User: The target is the probable transcriptional regulator ycf27 from Cyanobacteriota: MSKSSFLILIAEDDSRTRQALINSVSAAGYKVIPAVDGQAALERFNAAAGTIDLIILDVLMPRMDGLQVCQIIRETSDVPIIIATVLGSSADRVTGLEMGANDYIVKPFSTKELIARIRSILRRVPSPNASSADRDENEPSSSTCQSPGSQIIKIGQLTIDPVTRKAYRGSHQLRLTEIEFRLIELLANRPGHIFSRGEILQDLWGYDASSAADTKTVDVHISRLRIKLDDHTKDPEFIVTIRGRGYMFLVQK

The starting nanobody, numbered sequentially along its chain, is: QVQLVESGGGLVQAGGSLRLSCTASGRTSSIVLMAWFRQAPGKERDRVSAIYALSGYTWYHDSVKGRFTISRDNAKNTVYLQMNSLKPEDTAVYYCAALLRTAGGYYRRDYYWGQGTQVTVSS

A model of the two together, with the target as the first chain:
Amino acid sequence: MSKSSFLILIAEDDSRTRQALINSVSAAGYKVIPAVDGQAALERFNAAAGTIDLIILDVLMPRMDGLQVCQIIRETSDVPIIIATVLGSSADRVTGLEMGANDYIVKPFSTKELIARIRSILRRVPSPNASSADRDENEPSSSTCQSPGSQIIKIGQLTIDPVTRKAYRGSHQLRLTEIEFRLIELLANRPGHIFSRGEILQDLWGYDASSAADTKTVDVHISRLRIKLDDHTKDPEFIVTIRGRGYMFLVQK
Amino acid sequence: QVQLVESGGGLVQAGGSLRLSCTASGRTSSIVLMAWFRQAPGKERDRVSAIYALSGYTWYHDSVKGRFTISRDNAKNTVYLQMNSLKPEDTAVYYCAALLRTAGGYYRRDYYWGQGTQVTVSS
Repeated sequence: MSKSSFLILIAEDDSRTRQALINSVSAAGYKVIPAVDGQAALERFNAAAGTIDLIILDVLMPRMDGLQVCQIIRETSDVPIIIATVLGSSADRVTGLEMGANDYIVKPFSTKELIARIRSILRRVPSPNASSADRDENEPSSSTCQSPGSQIIKIGQLTIDPVTRKAYRGSHQLRLTEIEFRLIELLANRPGHIFSRGEILQDLWGYDASSAADTKTVDVHISRLRIKLDDHTKDPEFIVTIRGRGYMFLVQK
Repeated sequence: QVQLVESGGGLVQAGGSLRLSCTASGRTSSIVLMAWFRQAPGKERDRVSAIYALSGYTWYHDSVKGRFTISRDNAKNTVYLQMNSLKPEDTAVYYCAALLRTAGGYYRRDYYWGQGTQVTVSS
């Protein structure tokens, strides 16, 4: 049975760079919709009626830059967004993440680096009747320690199904991005354990923190997850911040 | 819960114009997007235009681009569809639709729908 092909929207105004991205991403087995500027990206996104699985946005585009596109898309969608930027400062990367991007990549970047970030965001666990047709060949021993063939996680009203990659509060399905799902899965598997931001980065994005901007990625996604769990109040039910140390999933009574 | 009431439909000659209105009531502050759909007899309901509540970004299906204009009046909680240069192919029931932000994030992709208003374009 063929695996489903992910559909990736790529917005880049430079024609050579855009074609190189199309070629690289297509060669990795993804379907690509190109966009020549920010306006075209929004038009393609709306026309695709929710079928786009990931968006790659160049920041520096004339008229409507990638940050504006990201902000508009986030009004109605949680689709994964990677910001591609020549601007390497930590402030620029934090700005992209605060506008709602899932990750960033600094130009120039290698094909291997881009594909690794795409796979990290789109990674899913094998279904019960399949051994994992979606595994990346360059990720040896991936996911064996967190095998999704494990059991459903039930903590209070929260249900996390690693096979279907769906989460519920009571009978009500939560609409989590893949990063948000992996985040709650990580935390909920070890209630009471304080995960540092560095541990979370390593587990979810596969890299060590190199700056404050890298660790802020974790804070942004925790914040988004808390909103979706209805858990962003003073007295959180699930996720608590341990000041100076990281994040912990509360042990349920 | 949002209630949507359309008006402005009717019969018009080809090349003519109509302006549809949709007034929203109820939990209007939760609306993130308003849209117009149309459904011709025997066909599926298709989205023809949308307007984002916060940014005001507008989108048009290729078949109506340049002829239709979506706009809104926030004080009246009303969205308009100005339809110019109408063609017989535009004949359909036009529906106002709204997407709402739900508690816990983007929980639903289901639209809230109006009752629809008939637009008939005769040659």

Reply: All structures and outcomes here are computed predictions, not assay measurements.

User: The first design mutates the nanobody's CDR3, with L to V at position 100 and R to P at position 101. L100 has no steady target contact, and R101 only brushes target E75. What happens?

Reply: The calculation strongly disfavors it, and the start remains the reference. No reliable binding pose emerges. So little contact is at stake that loop shape may be responsible, since proline and valine both restrict the backbone.

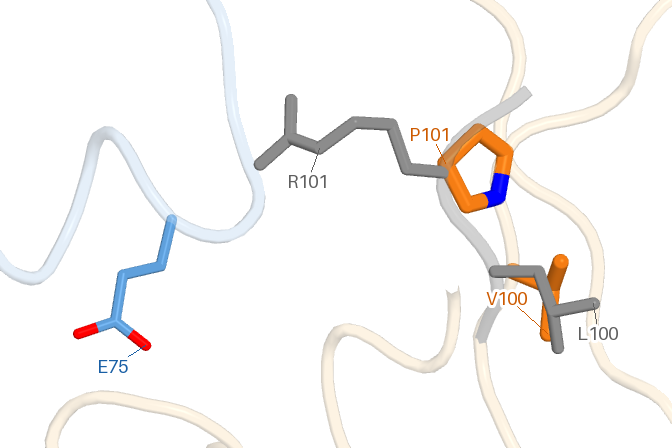
L to V at position 100 and R to P at position 101 near target E75, with old side chains gray, new ones orange and target residues blue. In every panel, a dashed line is a polar contact in that particular model; the text counts only contacts that most of the models share.

User: What about Y to M at position 57, R to Y at position 101 and R to N at position 109? Y57 in CDR2 rests against target L42 and I72, while R101 and R109 graze target E75 and G50, respectively.

Reply: This design is far inferior by the score and cannot be placed confidently on the target. Losing a ring from that hydrophobic helical patch is a plausible cause, though the three mutations cannot be separated.

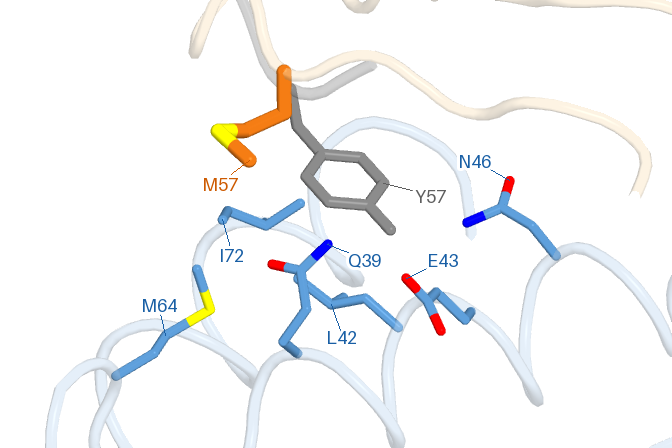
Y to M at position 57, with target residues including L42 and I72.

User: Suppose we make V to H at position 32 and Y to H at position 106. V32 in CDR1 touches target T76, and Y106 in CDR3 touches target T76 and D78.

Reply: The pair is predicted to be highly damaging, leaving no dependable pose. Polar histidine rings may fit poorly around target T76, but either mutation could be responsible.

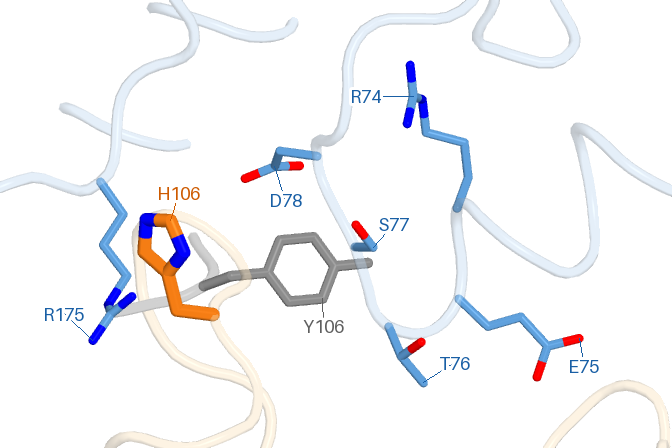
Y to H at position 106, with target residues including T76, S77 and D78.

User: How does Y to Q at position 52 fare alone? This CDR2 tyrosine hydrogen bonds to target N46 and lies against target N46, I72, E75 and T76.

Reply: It is heavily disfavored by the calculation, which finds no convincing pose. Glutamine can form hydrogen bonds, but probably cannot replace a broad, rigid ring that meets several helical residues at once.

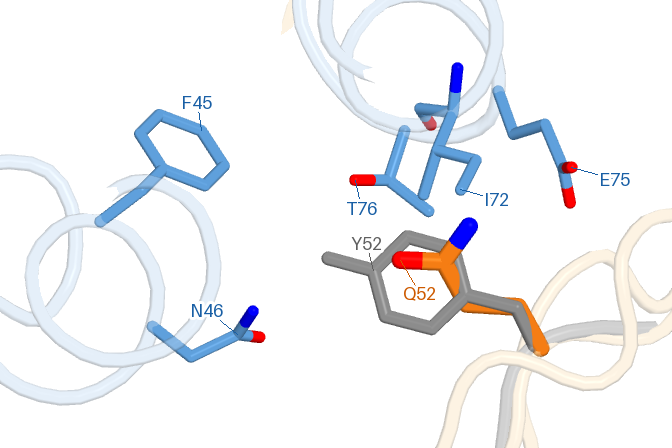
Y to Q at position 52, with target F45, N46, I72, E75 and T76.

User: Consider Y to F at position 52, Y to D at position 107 and R to L at position 109. Y52 has the same contacts, Y107 leans on target Q173 and hydrogen bonds to its backbone, and R109 skims target G50.

Reply: By the score, this is much inferior to the reference, and its placement is unresolved. Phenylalanine lacks the hydroxyl that presumably bonds to target N46. That may matter, but the accompanying CDR3 mutations prevent a firm conclusion.

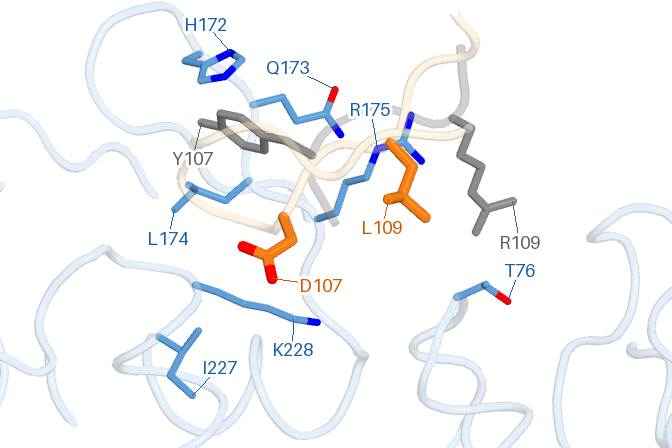
Y to D at position 107 and R to L at position 109, with target residues including Q173 and R175.

User: And A to T at position 103 with Y to P at position 107? A103 makes no stable target contact, while Y107 has its hydrogen bond and packing with target Q173.

Reply: This design is superior by the score and becomes the reference, with both mutations carried forward. The pose shifts: T103 grazes target Q173, P107 has no steady contact, and the nanobody's R101 now rests against target R175. Proline may stiffen CDR3 in a useful shape, although neither mutation can be credited alone.

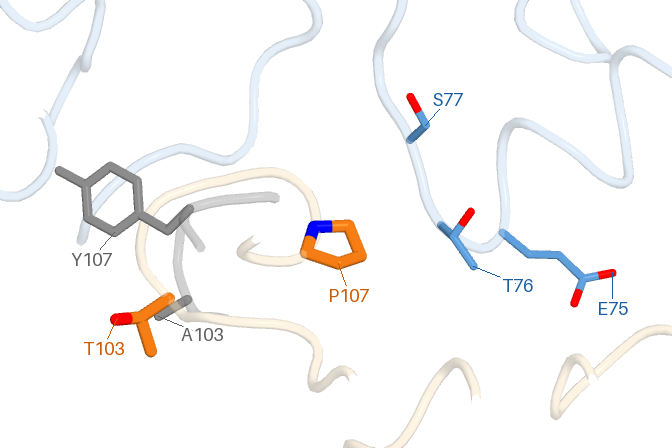
Y to P at position 107 and A to T at position 103, with target E75, T76 and S77.

User: What does G to A at position 105 do? That CDR3 glycine lightly touches target Q173 and R175.

Reply: The calculation disfavors it, so G105 stays. A105 holds no steady contact with the target. Such faint contacts explain little, but the loop may need a backbone bend that glycine makes more easily.

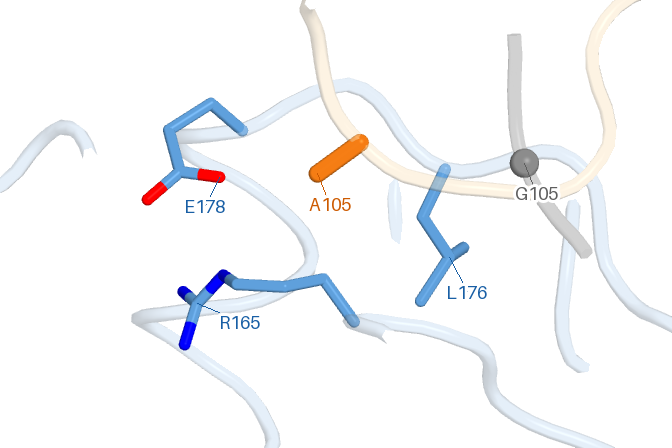
G to A at position 105, with target R165, L176 and E178.

User: Take Y to N at position 57 by itself, where the tyrosine covers target L42 and I72.

Reply: The prediction is that it is severely damaging, with no trustworthy pose. Short, polar asparagine is probably a poor partner for two hydrophobic side chains. Together with the earlier design containing methionine here, this suggests the patch prefers a broad ring.

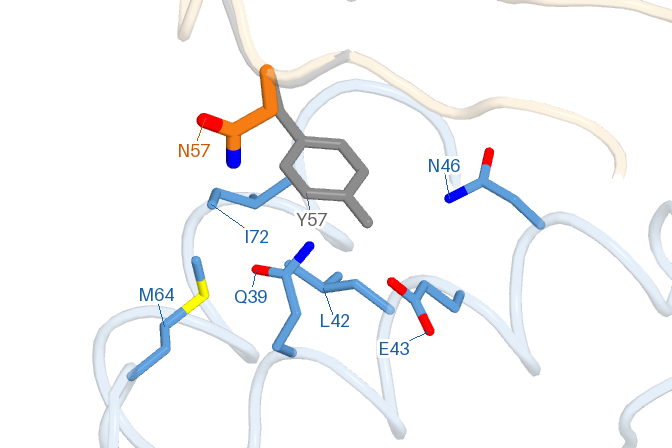
Y to N at position 57, with target residues including L42 and I72.

User: Another design combines L to K at position 54, T to V at position 103 and Y to G at position 106. L54 in CDR2 contacts target E75 and makes a backbone hydrogen bond to it. T103 brushes target Q173, and Y106 now sits against target S77.

Reply: The combination is predicted to be advantageous, and all three mutations enter the reference. K54 keeps both interactions with target E75, V103 has no steady contact, and G106 just reaches target D78. As the pose shifts, the nanobody's Y52 gains a hydrogen bond to target T76, its T102 meets target R175, and its P107 meets target S77. Its R101 also loses contact with the like-charged target R175.

Relief of that repulsion may help, as may a lysine near acidic E75, but the individual contributions are unknown.

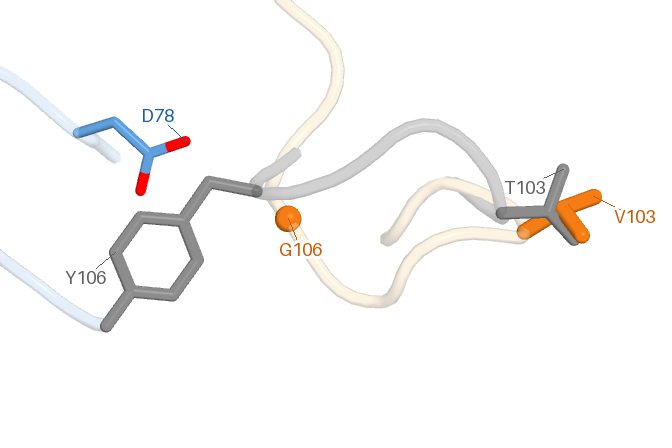
Y to G at position 106 and T to V at position 103, with target D78.

User: What comes of L to E at position 33? This CDR1 leucine lies against target T76.

Reply: The mutation is favored by the calculation, so E33 joins the reference. It makes only glancing contact with target T76, and the nanobody's W59 loses its contact with target E43. These changes do not explain the gain.

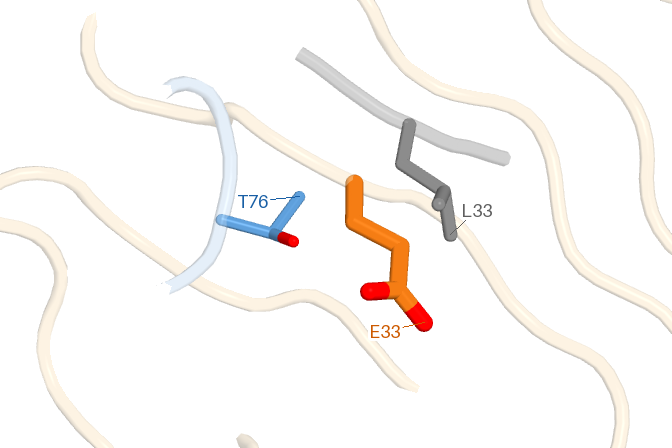
L to E at position 33, with target T76.

User: How about Y to W at position 52, S to Y at position 55 and Y to M at position 57? Y52 hydrogen bonds to target N46 and T76 and touches target I72, E75 and T76. S55 bonds to target E75 through both backbone and side chain, and Y57 covers target L42 and I72.

Reply: The design comes out far inferior by the score, without a credible pose. Two larger rings may crowd CDR2 and disrupt its hydrogen bonds, while methionine may cover the hydrophobic patch less well. The blame cannot be divided among them.

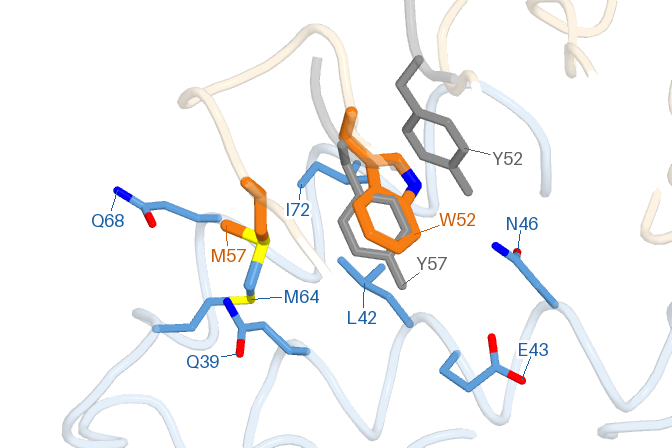
Y to W at position 52 and Y to M at position 57, with target residues including L42, N46 and I72.

User: What if we make K to Y at position 54? K54 lies along target E75 and forms a backbone hydrogen bond to it.

Reply: That is predicted to be very damaging, and K54 is retained. The pose shifts, Y54 finds no lasting contact, and the nanobody's P107 loses target S77. Both leucine and lysine hold E75 from here, so the bulky ring is a likelier problem than the lost charge alone.

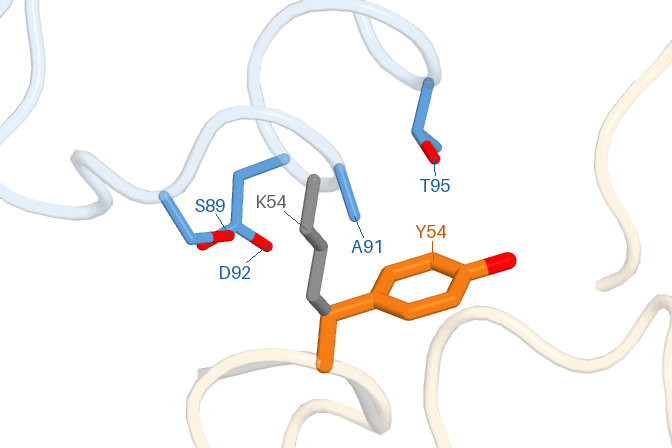
K to Y at position 54, with target S89, A91, D92 and T95.

User: Consider S to F at position 55, R to L at position 108 and R to M at position 109. S55 has its hydrogen bonds to target E75, R108 grazes target R175, and R109 now has no steady contact.

Reply: The calculation disfavors this by a wide margin, and the nanobody adopts a different pose. F55 has no stable contact, L108 rests on target T241 and R243, and M109 touches target V240 while forming backbone hydrogen bonds with target T241 and R243. These contacts apparently do not make up for losing the hold on target E75, though no single mutation is isolated.

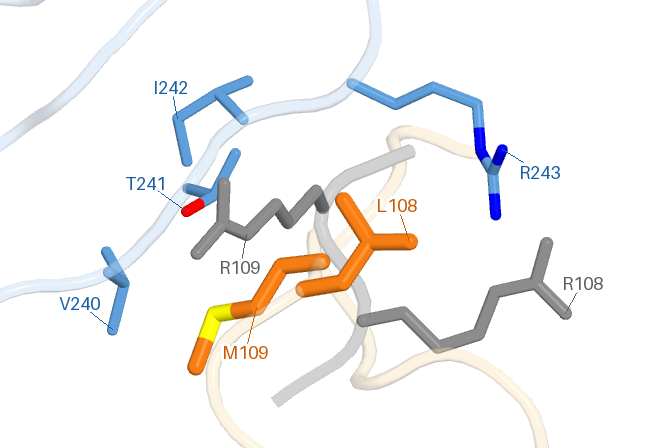
R to M at position 109 and R to L at position 108, with target V240, T241, I242 and R243.

User: And V to I at position 103? In the current reference, V103 touches target H172.

Reply: Isoleucine is predicted to be tolerated, with essentially no change, so the reference keeps valine. I103 only skims target Q173 and R175. This position probably lies at the rim of the interface, where an extra methyl group matters little.

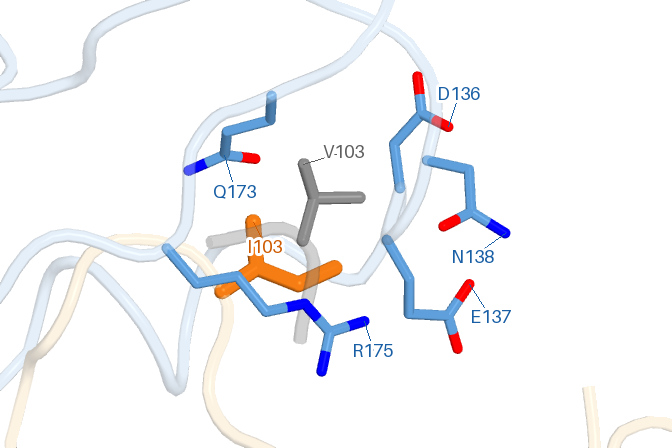
V to I at position 103, with target residues including Q173 and R175.

User: What about Y to G at position 52, S to Q at position 55 and P to L at position 107? Y52 bonds to target N46 and T76, and S55 to target E75. P107 now sits against target T76 and S77, with a backbone hydrogen bond to target R175.

Reply: This design is greatly inferior by the score and yields no reliable pose. It removes the central ring, lengthens a short hydrogen-bonding side chain and frees the CDR3 backbone. Any of these could contribute.

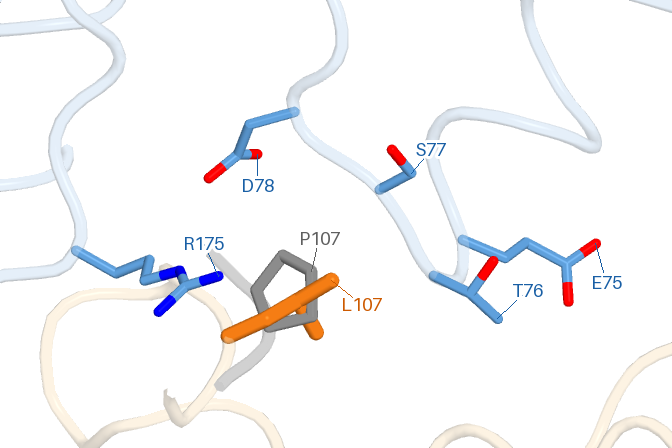
P to L at position 107, with target residues including T76, S77 and R175.

User: Which design is best overall, and what does this target want?

Reply: The best is the reference that gains E33, and its sequence is: QVQLVESGGGLVQAGGSLRLSCTASGRTSSIVEMAWFRQAPGKERDRVSAIYAKSGYTWYHDSVKGRFTISRDNAKNTVYLQMNSLKPEDTAVYYCAALLRTVGGGPRRDYYWGQGTQVTVSS

It differs from the start by L to E at position 33, L to K at position 54, A to V at position 103, Y to G at position 106 and Y to P at position 107. It is far superior to the start by the score, although its predicted interface is only moderately confident.

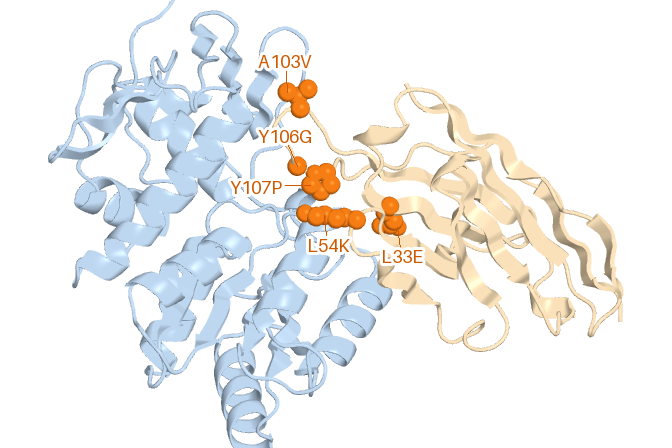
The whole final complex, with the target pale blue, the nanobody pale orange and side chains that differ from the start as orange spheres.

The predictions favor a CDR2 anchored on the target's helices. They favor tyrosine at position 52, bonding to target N46 and T76, and at position 57, covering target L42 and I72. Target E75 appears to suit a small hydrogen-bonding serine at position 55 and a non-aromatic chain such as lysine at position 54. The nanobody's R47 and W59 also engage target N46, though neither is varied, and its V32 and L99 touch target T76. Glutamate is favored over leucine at position 33, for unclear reasons.

In CDR3, the predictions favor glycine at position 105 and accept valine or isoleucine at position 103. G106 and P107 arrive only in combinations, with the proline ultimately meeting target T76, S77 and R175. They argue against replacing either CDR2 tyrosine, putting a ring at position 54 and, less certainly, enlarging position 55.